Researcher: The target is FlgN from Sphingomonadaceae, and the site is mostly helix surface, where alanines and leucines lie among glutamines and arginines. How does a binder cover the nonpolar patches while accommodating the polar groups around them?

The target sequence is: MTPTVAGMRIARSVTAFETELDNLLAKSGQLLAEVAHARAATGVEAHTMQQPLARVANVQRALVGARSELMRAHRDLSNLAQKMDLGVICPEAAKLNDSAPHLDGVAAITA

The starting design, a 94-residue minibinder, is: SDDDDDEPGLINFNKLAKNPKFKKLAKKLLAAFEAGDVKKFVKLVKGADFGKQGQELLKLNAQLFQIAERSKSGKVKKRFKKKVKIHLEFIVNN

Modeller: It uses its N-terminal loop, the start of helix 1, and helices 4 and 5. All structures and effects on binding here are computed, not measured. Each step is compared with the best design so far.

Researcher: What does R79N do, in binder helix 5?

Modeller: It is predicted to stabilize the complex, and is carried forward. Arg79 rests against target Ala26, and so does Asn79. The contacts don't explain the gain, though a long, charged side chain may be unnecessary beside a small nonpolar one.

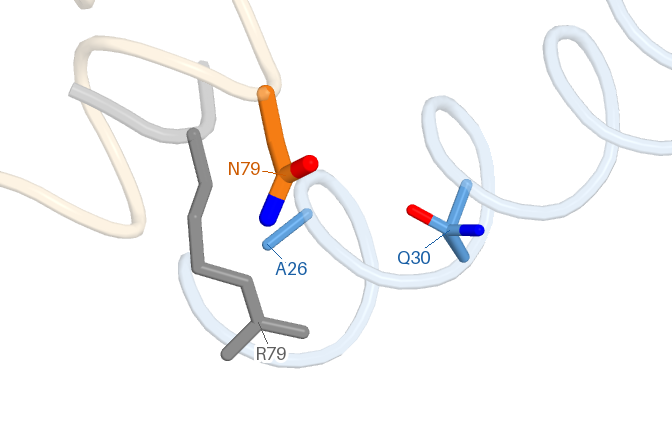
R79N beside target Ala26 and Gln30, with the old side chain gray, the new one orange and target residues blue. Here and below, any dashes link polar atoms that lie close in one sampled model; some don't hold up in repeat predictions, and the text doesn't count them.

Researcher: And L60N, in helix 4?

Modeller: Predicted affinity falls sharply, so Leu60 stays. The leucine lies against target Ala57, Gln60 and Arg61, whereas the variant has no reliably placed complex. Asparagine is similar in size but polar, which suggests that this spot needs a hydrocarbon surface to meet the alanine and the carbon stems of its neighbours.

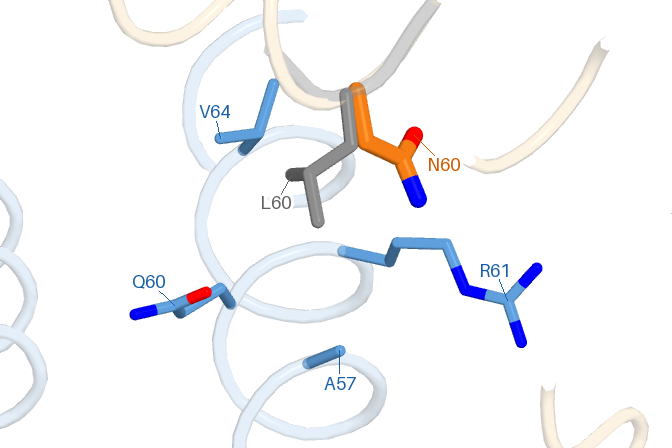
L60N, laid onto the earlier pose, with target Ala57, Gln60, Arg61 and Val64.

Researcher: What about I11M, in the N-terminal loop?

Modeller: That brings a large predicted loss and is dropped. Binder Ile11 hydrogen-bonds to target Gln50 through its backbone, and with methionine the docking becomes uncertain. Methionine has the same backbone groups, so the bond alone is no explanation. Perhaps the branched isoleucine helps hold the loop in shape.

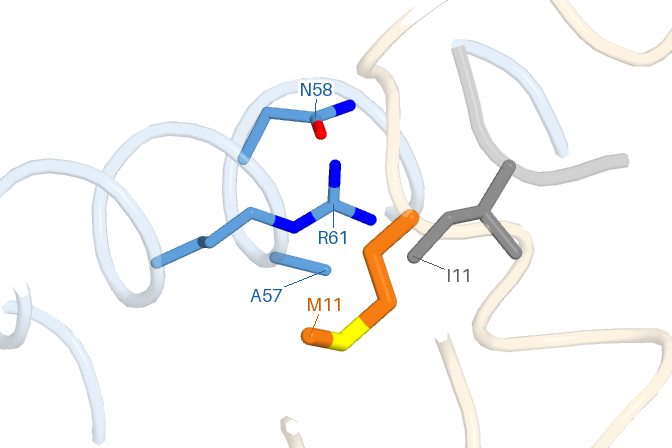
I11M with target Ala57, Asn58 and Arg61.

Researcher: How does N79Q compare?

Modeller: It scores about level with the best design so far, and Asn79 remains. Both amides sit against target Ala26, so an extra methylene seems to matter little here.

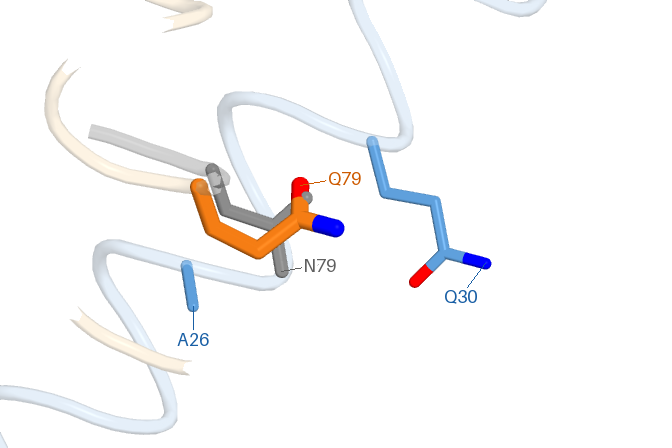
N79Q with target Ala26 and Gln30.

Researcher: What happens with L10A, in the loop?

Modeller: It is predicted to destabilize the complex severely, and Leu10 is retained. The leucine covers target Ala54 and Arg55, while the alanine variant finds no dependable binding position. A lone methyl group probably cannot reach across that patch.

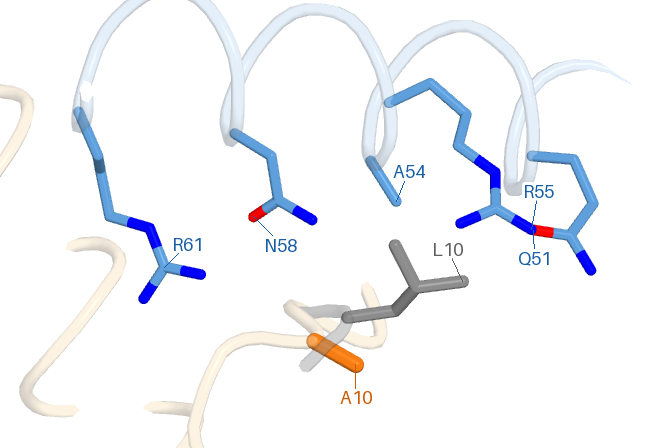
L10A, laid onto the earlier pose, with target Gln51, Ala54, Arg55, Asn58 and Arg61.

Researcher: And N12L, two residues along?

Modeller: It scores far below the best design so far and is discarded. Binder Asn12 only grazes target Gln50, yet the leucine variant cannot be placed with confidence. So light a contact doesn't account for the loss. Asparagine often supports turns and helix starts, and it may do that here, just ahead of helix 1.

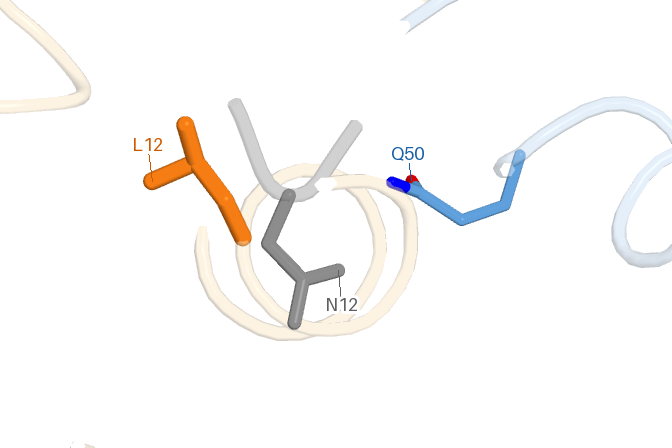
N12L, laid onto the earlier pose, with target Gln50.

Researcher: What comes of L60H+R70Y+V76P+H87S, across helices 4 and 5?

Modeller: A large predicted loss, so none is kept. Beforehand, binder Leu60 covers its patch around target Ala57, His87 hydrogen-bonds to target Gln60, Val76 brushes target Asp22 and Asn23, and Arg70 has no stable partner. Afterwards the binding arrangement is unresolved. A polar ring at 60, a lost hydrogen bond and a proline in a helix could each hurt, but their effects cannot be separated.

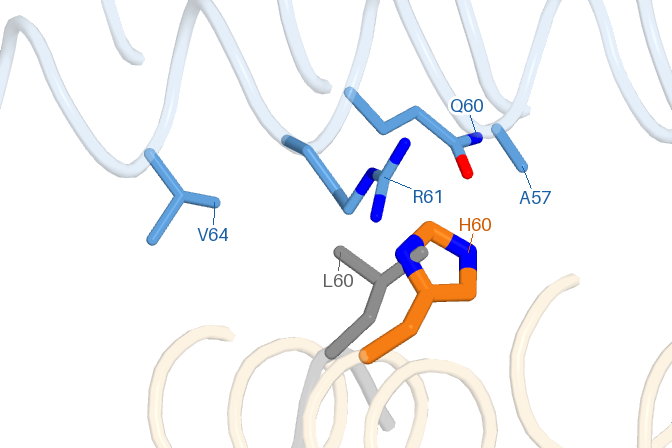
L60H, laid onto the earlier pose, with target Ala57, Gln60, Arg61 and Val64.

Researcher: How about F13T+I67Y+K72R+F90W?

Modeller: Predicted affinity drops steeply, and the set is rejected. Binder Phe13 lies over target Leu53, Ala54 and Ala57, with a backbone bond to Gln50. Binder Ile67 meets target Val64 and Arg67, Phe90 meets target Ala46 and Leu53, and Lys72 has no lasting contact. The variant has no trustworthy pose. Threonine may cover too little, or the larger rings may crowd the interface.

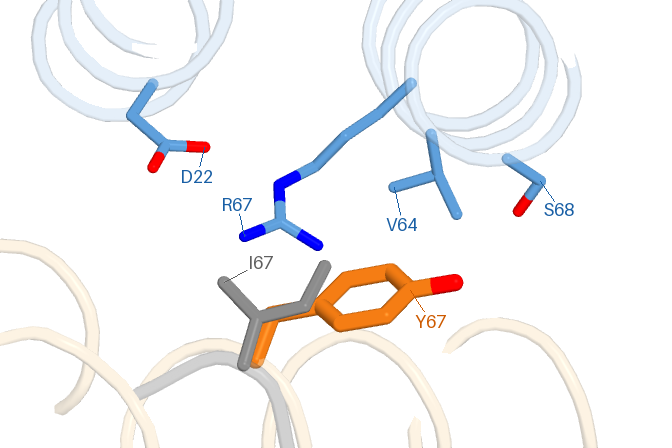
I67Y, laid onto the earlier pose, with target Asp22, Val64, Arg67 and Ser68.

Researcher: What does K83S do, in helix 5?

Modeller: It is predicted to stabilize the complex greatly, and joins R79N in the best design so far. Lys83 lies against target Leu25, Gly29 and Gln60 and hydrogen-bonds to the Leu25 backbone. Ser83 trades these for a hydrogen bond to target Gln60, while binder Asn79 gains contact with target Gln30. A plausible reading is that the small serine lets helix 5 settle against the flat surface around the glycine, with its hydroxyl still finding a partner.

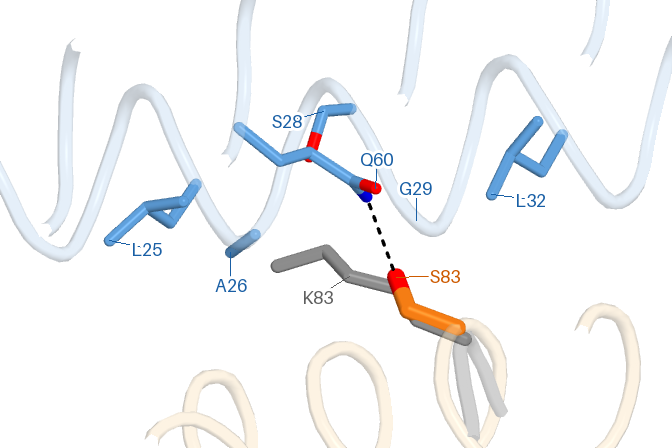
K83S with target Leu25, Ala26, Ser28, Gly29, Leu32 and Gln60.

Researcher: And F13M+L60V+K82V+S83H?

Modeller: This variant scores far lower and is set aside, with no well-defined complex to inspect. The swaps replace the nonpolar contacts of binder Phe13 and Leu60 around target Ala57, and the Ser83 hydroxyl that bonds to target Gln60. Binder Lys82 only skims target Gly29 and Ala33. Renewed bulk at 83 could be costly, but so could reshaping either nonpolar residue.

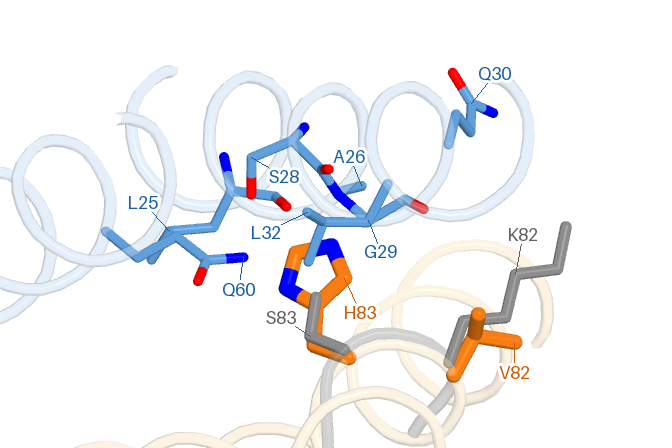
S83H and K82V, laid onto the earlier pose, with target Leu25, Ala26, Gly29, Gln30, Leu32 and Gln60.

Researcher: What about D49K, a charge reversal in a binder loop?

Modeller: Predicted affinity is essentially unchanged, so Asp49 stays. Neither side chain makes a steady contact with the target, which probably explains why the charge matters so little.

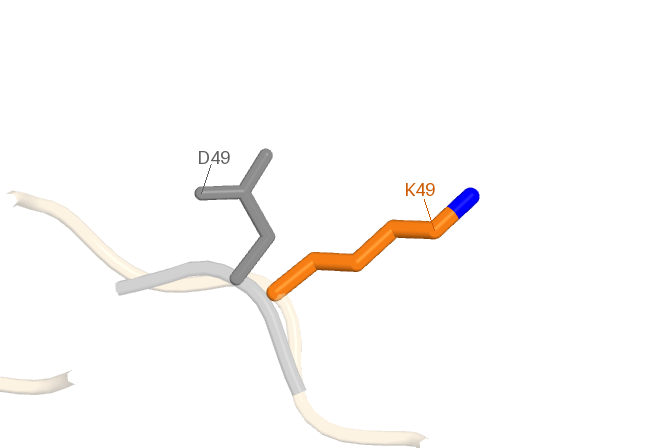
D49K, with no target residue near enough to be drawn.

Researcher: And V92I, near the end of helix 5?

Modeller: There is no appreciable predicted gain or loss, and Val92 remains. Neither residue engages the target, so the added carbon has nothing there to cover.

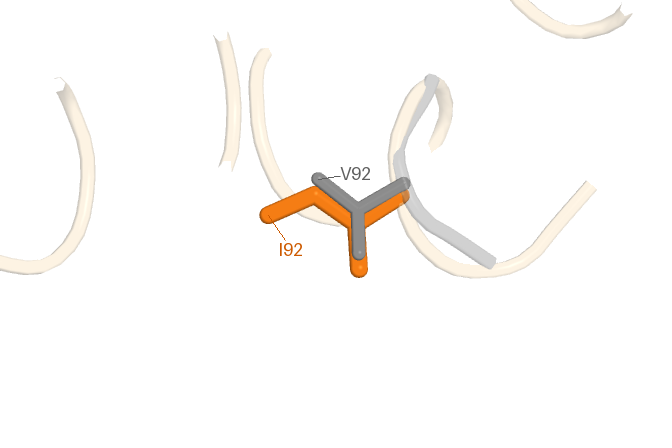
V92I, with no target residue close enough to show.

Researcher: What is the result of K21E+G36D+F80V+F90R?

Modeller: Predicted affinity rises, and all four are carried forward. Binder positions 21 and 36 stay clear of the target. Val80 keeps the contacts of Phe80 with target Leu25 and Ala26 but gives up Asp22, which binder Val76 now rests against. Arg90 meets target Ala46 and Leu53 as Phe90 does, presumably through its carbon stem. Binder Arg70 also comes near target Arg67, a pairing of like charges. No single swap can take the credit, but in this combination neither aromatic ring is needed.

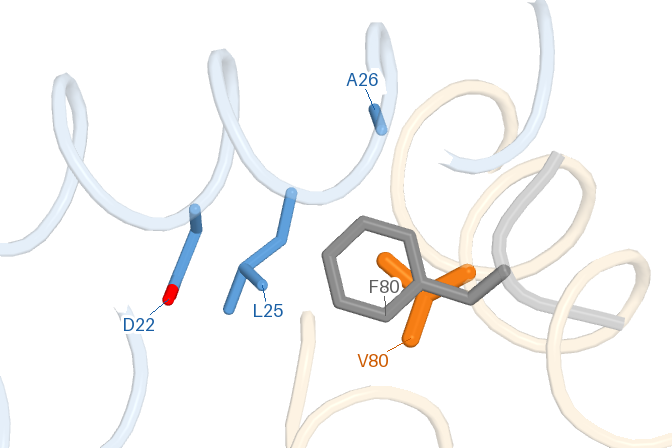
F80V with target Asp22, Leu25 and Ala26.

Researcher: What does I11S+F13V+N14L+K59D do?

Modeller: It is predicted to destabilize the complex badly, and is not adopted. Binder positions 11, 13 and 14 all lose their backbone bonds to target Gln50. Ser11 just brushes target Ala54, and Val13 leaves the patch that Phe13 covers. Leu14 still touches Gln50 but lacks the asparagine's bond to the target His47 backbone, and Asp59 loses the lysine's contact with target Thr110.

The binder shifts, breaking the salt bridge from its Glu7 to target Arg55. New contacts, such as binder Leu10 and His87 with target Ala57, don't compensate. I infer that the stretch from 11 to 14 helps fix the binder's position, though the swaps cannot be judged individually.

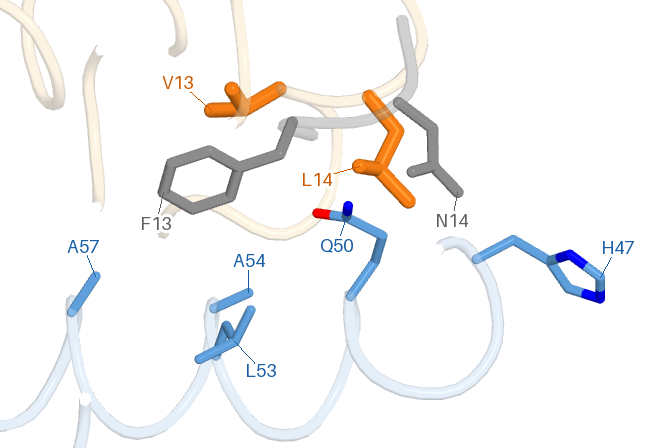
N14L and F13V with target His47, Gln50, Leu53, Ala54 and Ala57.

Researcher: How does L10I+R70K+N79V+I86L fare?

Modeller: It scores far below the best design so far, which stands. Ile10 only grazes target Ala54, Arg55 and Asn58, where Leu10 sits firmly on the first two. Lys70 loses the arginine's hydrogen bond to the target Ser99 backbone, along with its closeness to target Arg67. Val79 adds target Gly29 to its contacts, Leu86 keeps target Leu32 and Ala33, and binder Ile67 gains target Val64. The looser fit at 10 is a suspect, given L10A, but this step doesn't isolate it.

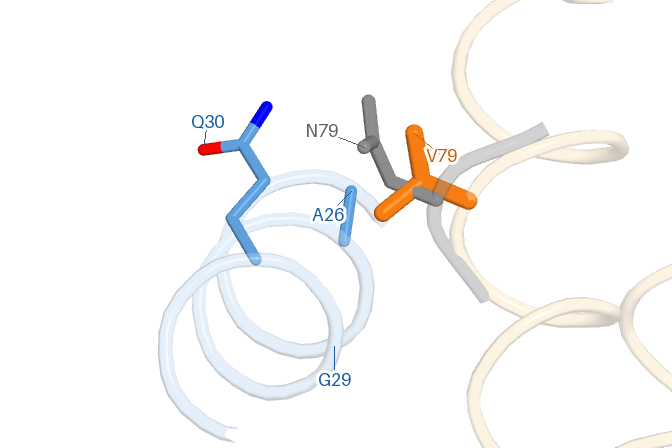
N79V with target Ala26, Gly29 and Gln30.

Researcher: What about K59N on its own, in helix 4?

Modeller: Predicted affinity holds about steady, and Lys59 is kept. Asn59 gives up the contact with target Thr110, and binder Arg70 is no longer close to target Arg67. The threonine contact seems dispensable, although the two changes could offset each other.

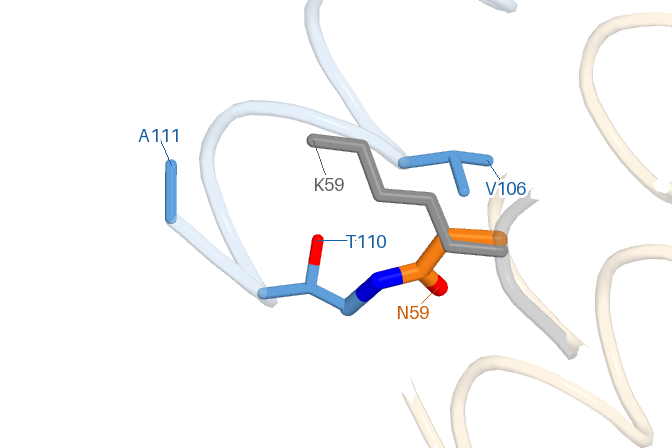
K59N with target Val106, Thr110 and Ala111.

Researcher: And E7A+N14R+N79D+I86Y?

Modeller: That gives a predicted loss, so the set is dropped. Ala7 cannot form the salt bridge to target Arg55. Arg14 keeps a backbone bond to target Gln50 and still touches His47, but loses the bond to that histidine's backbone and the packing against Gln50. Asp79 gains a hydrogen bond to target Gln30, and Tyr86 keeps target Leu32 while exchanging Ala33 for Ala36 and Leu53. Binder Val76 and Lys82 pick up target Ala26 and Gly29, respectively. The additions along helix 5 may fail to repay what is lost near the N-terminus.

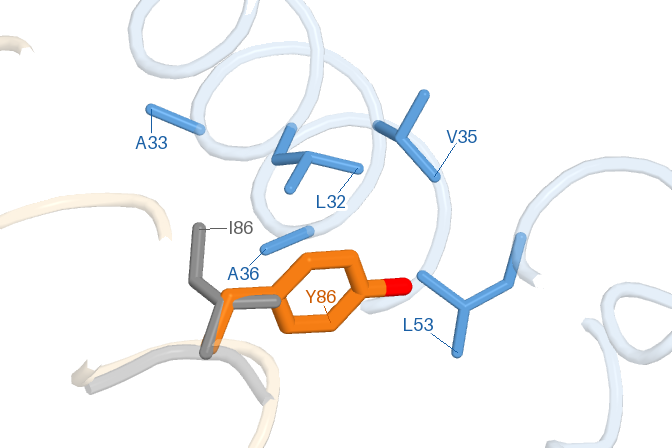
I86Y with target Leu32, Ala33, Val35, Ala36 and Leu53.

Researcher: What does E7K do alone?

Modeller: It scores about the same as the best design so far, so Glu7 stays. The salt bridge to target Arg55 disappears, Lys7 only skims target Gln51, and binder Glu56 stops packing against target Arg61. The bridge apparently contributes little, as is common for charge pairs exposed to water. That also makes E7A a less likely cause of the previous step's loss.

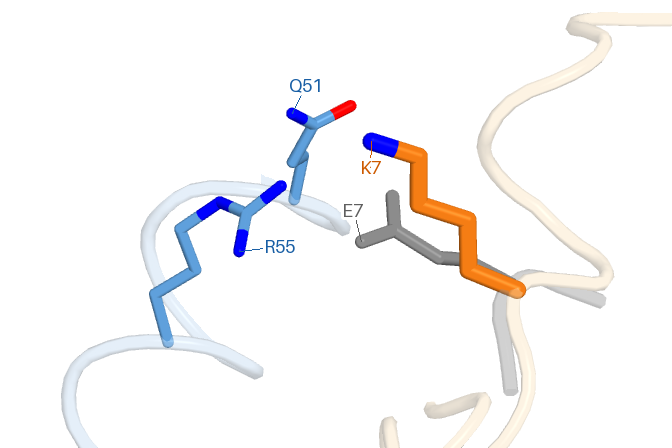
E7K with target Gln51 and Arg55.

Researcher: And F13N+E56R+L60H+Q66M?

Modeller: Predicted affinity falls a long way, and these swaps are rejected. Asn13 loses the contacts that Phe13 makes. Arg56 puts a positive charge beside target Arg61, where Glu56 forms a salt bridge. His60 keeps target Gln60 and Arg61 but loses Ala57. Met66 settles against target His102, which Gln66 only brushes, and binder Lys59 gains target Ile109.

The pose moves, and the binder's loop loses its contacts with target Arg55 and the backbone bond from Gly9 to target Asn58. Polar groups at 13 and 60 and repulsion at 56 are all plausible contributors.

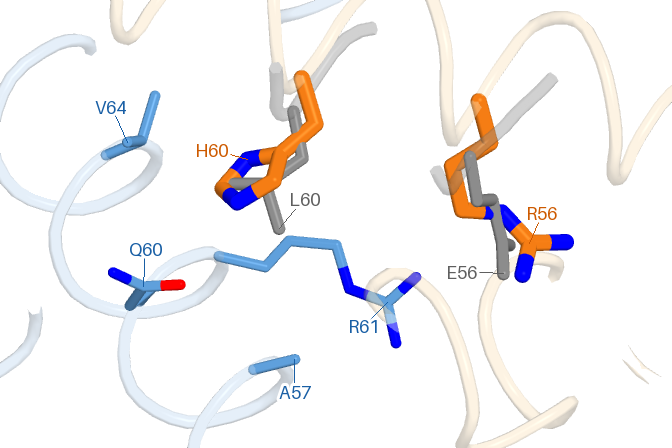
L60H and E56R with target Ala57, Gln60, Arg61 and Val64.

Researcher: Which design comes out best overall?

Modeller: The one carrying K21E+G36D+R79N+F80V+K83S+F90R. It scores far above the start, and its interface is modelled with confidence.

Its sequence is: SDDDDDEPGLINFNKLAKNPEFKKLAKKLLAAFEADDVKKFVKLVKGADFGKQGQELLKLNAQLFQIAERSKSGKVKKNVKKSVKIHLERIVNN

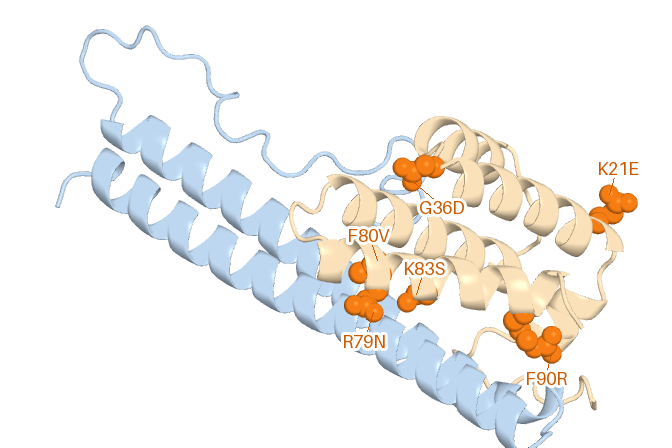
The whole final complex, with the target pale blue, the binder pale orange and side chains that differ from the start as orange spheres.

Researcher: So what does this target want from a binder?

Modeller: The predictions favor nonpolar cover for target Leu53, Ala54 and Ala57, supplied by binder Leu10, Phe13 and Leu60. Single swaps support the two leucines, while the case for Phe13 rests on its contacts and on combined swaps. They also favor keeping binder Ile11 and Asn12, and probably Asn14, in the stretch whose backbone bonds to target Gln50.

Along helix 5, they favor a small hydrogen-bonding residue at 83, facing target Gly29 and Gln60, and a neutral amide over arginine at 79. Val80 and Arg90 are accommodated as part of a set. Binder Ile86 on target Leu32 and Ala33, His87 on target Gln60 and Glu56 on target Arg61 complete the main contacts, though none is tested alone.

Binder positions 7, 49, 59 and 92 tolerate the single swaps tried, with no predicted gain. The predictions argue against shrinking Leu10, making position 60 polar, disturbing the approach to helix 1, or placing a long side chain at 83.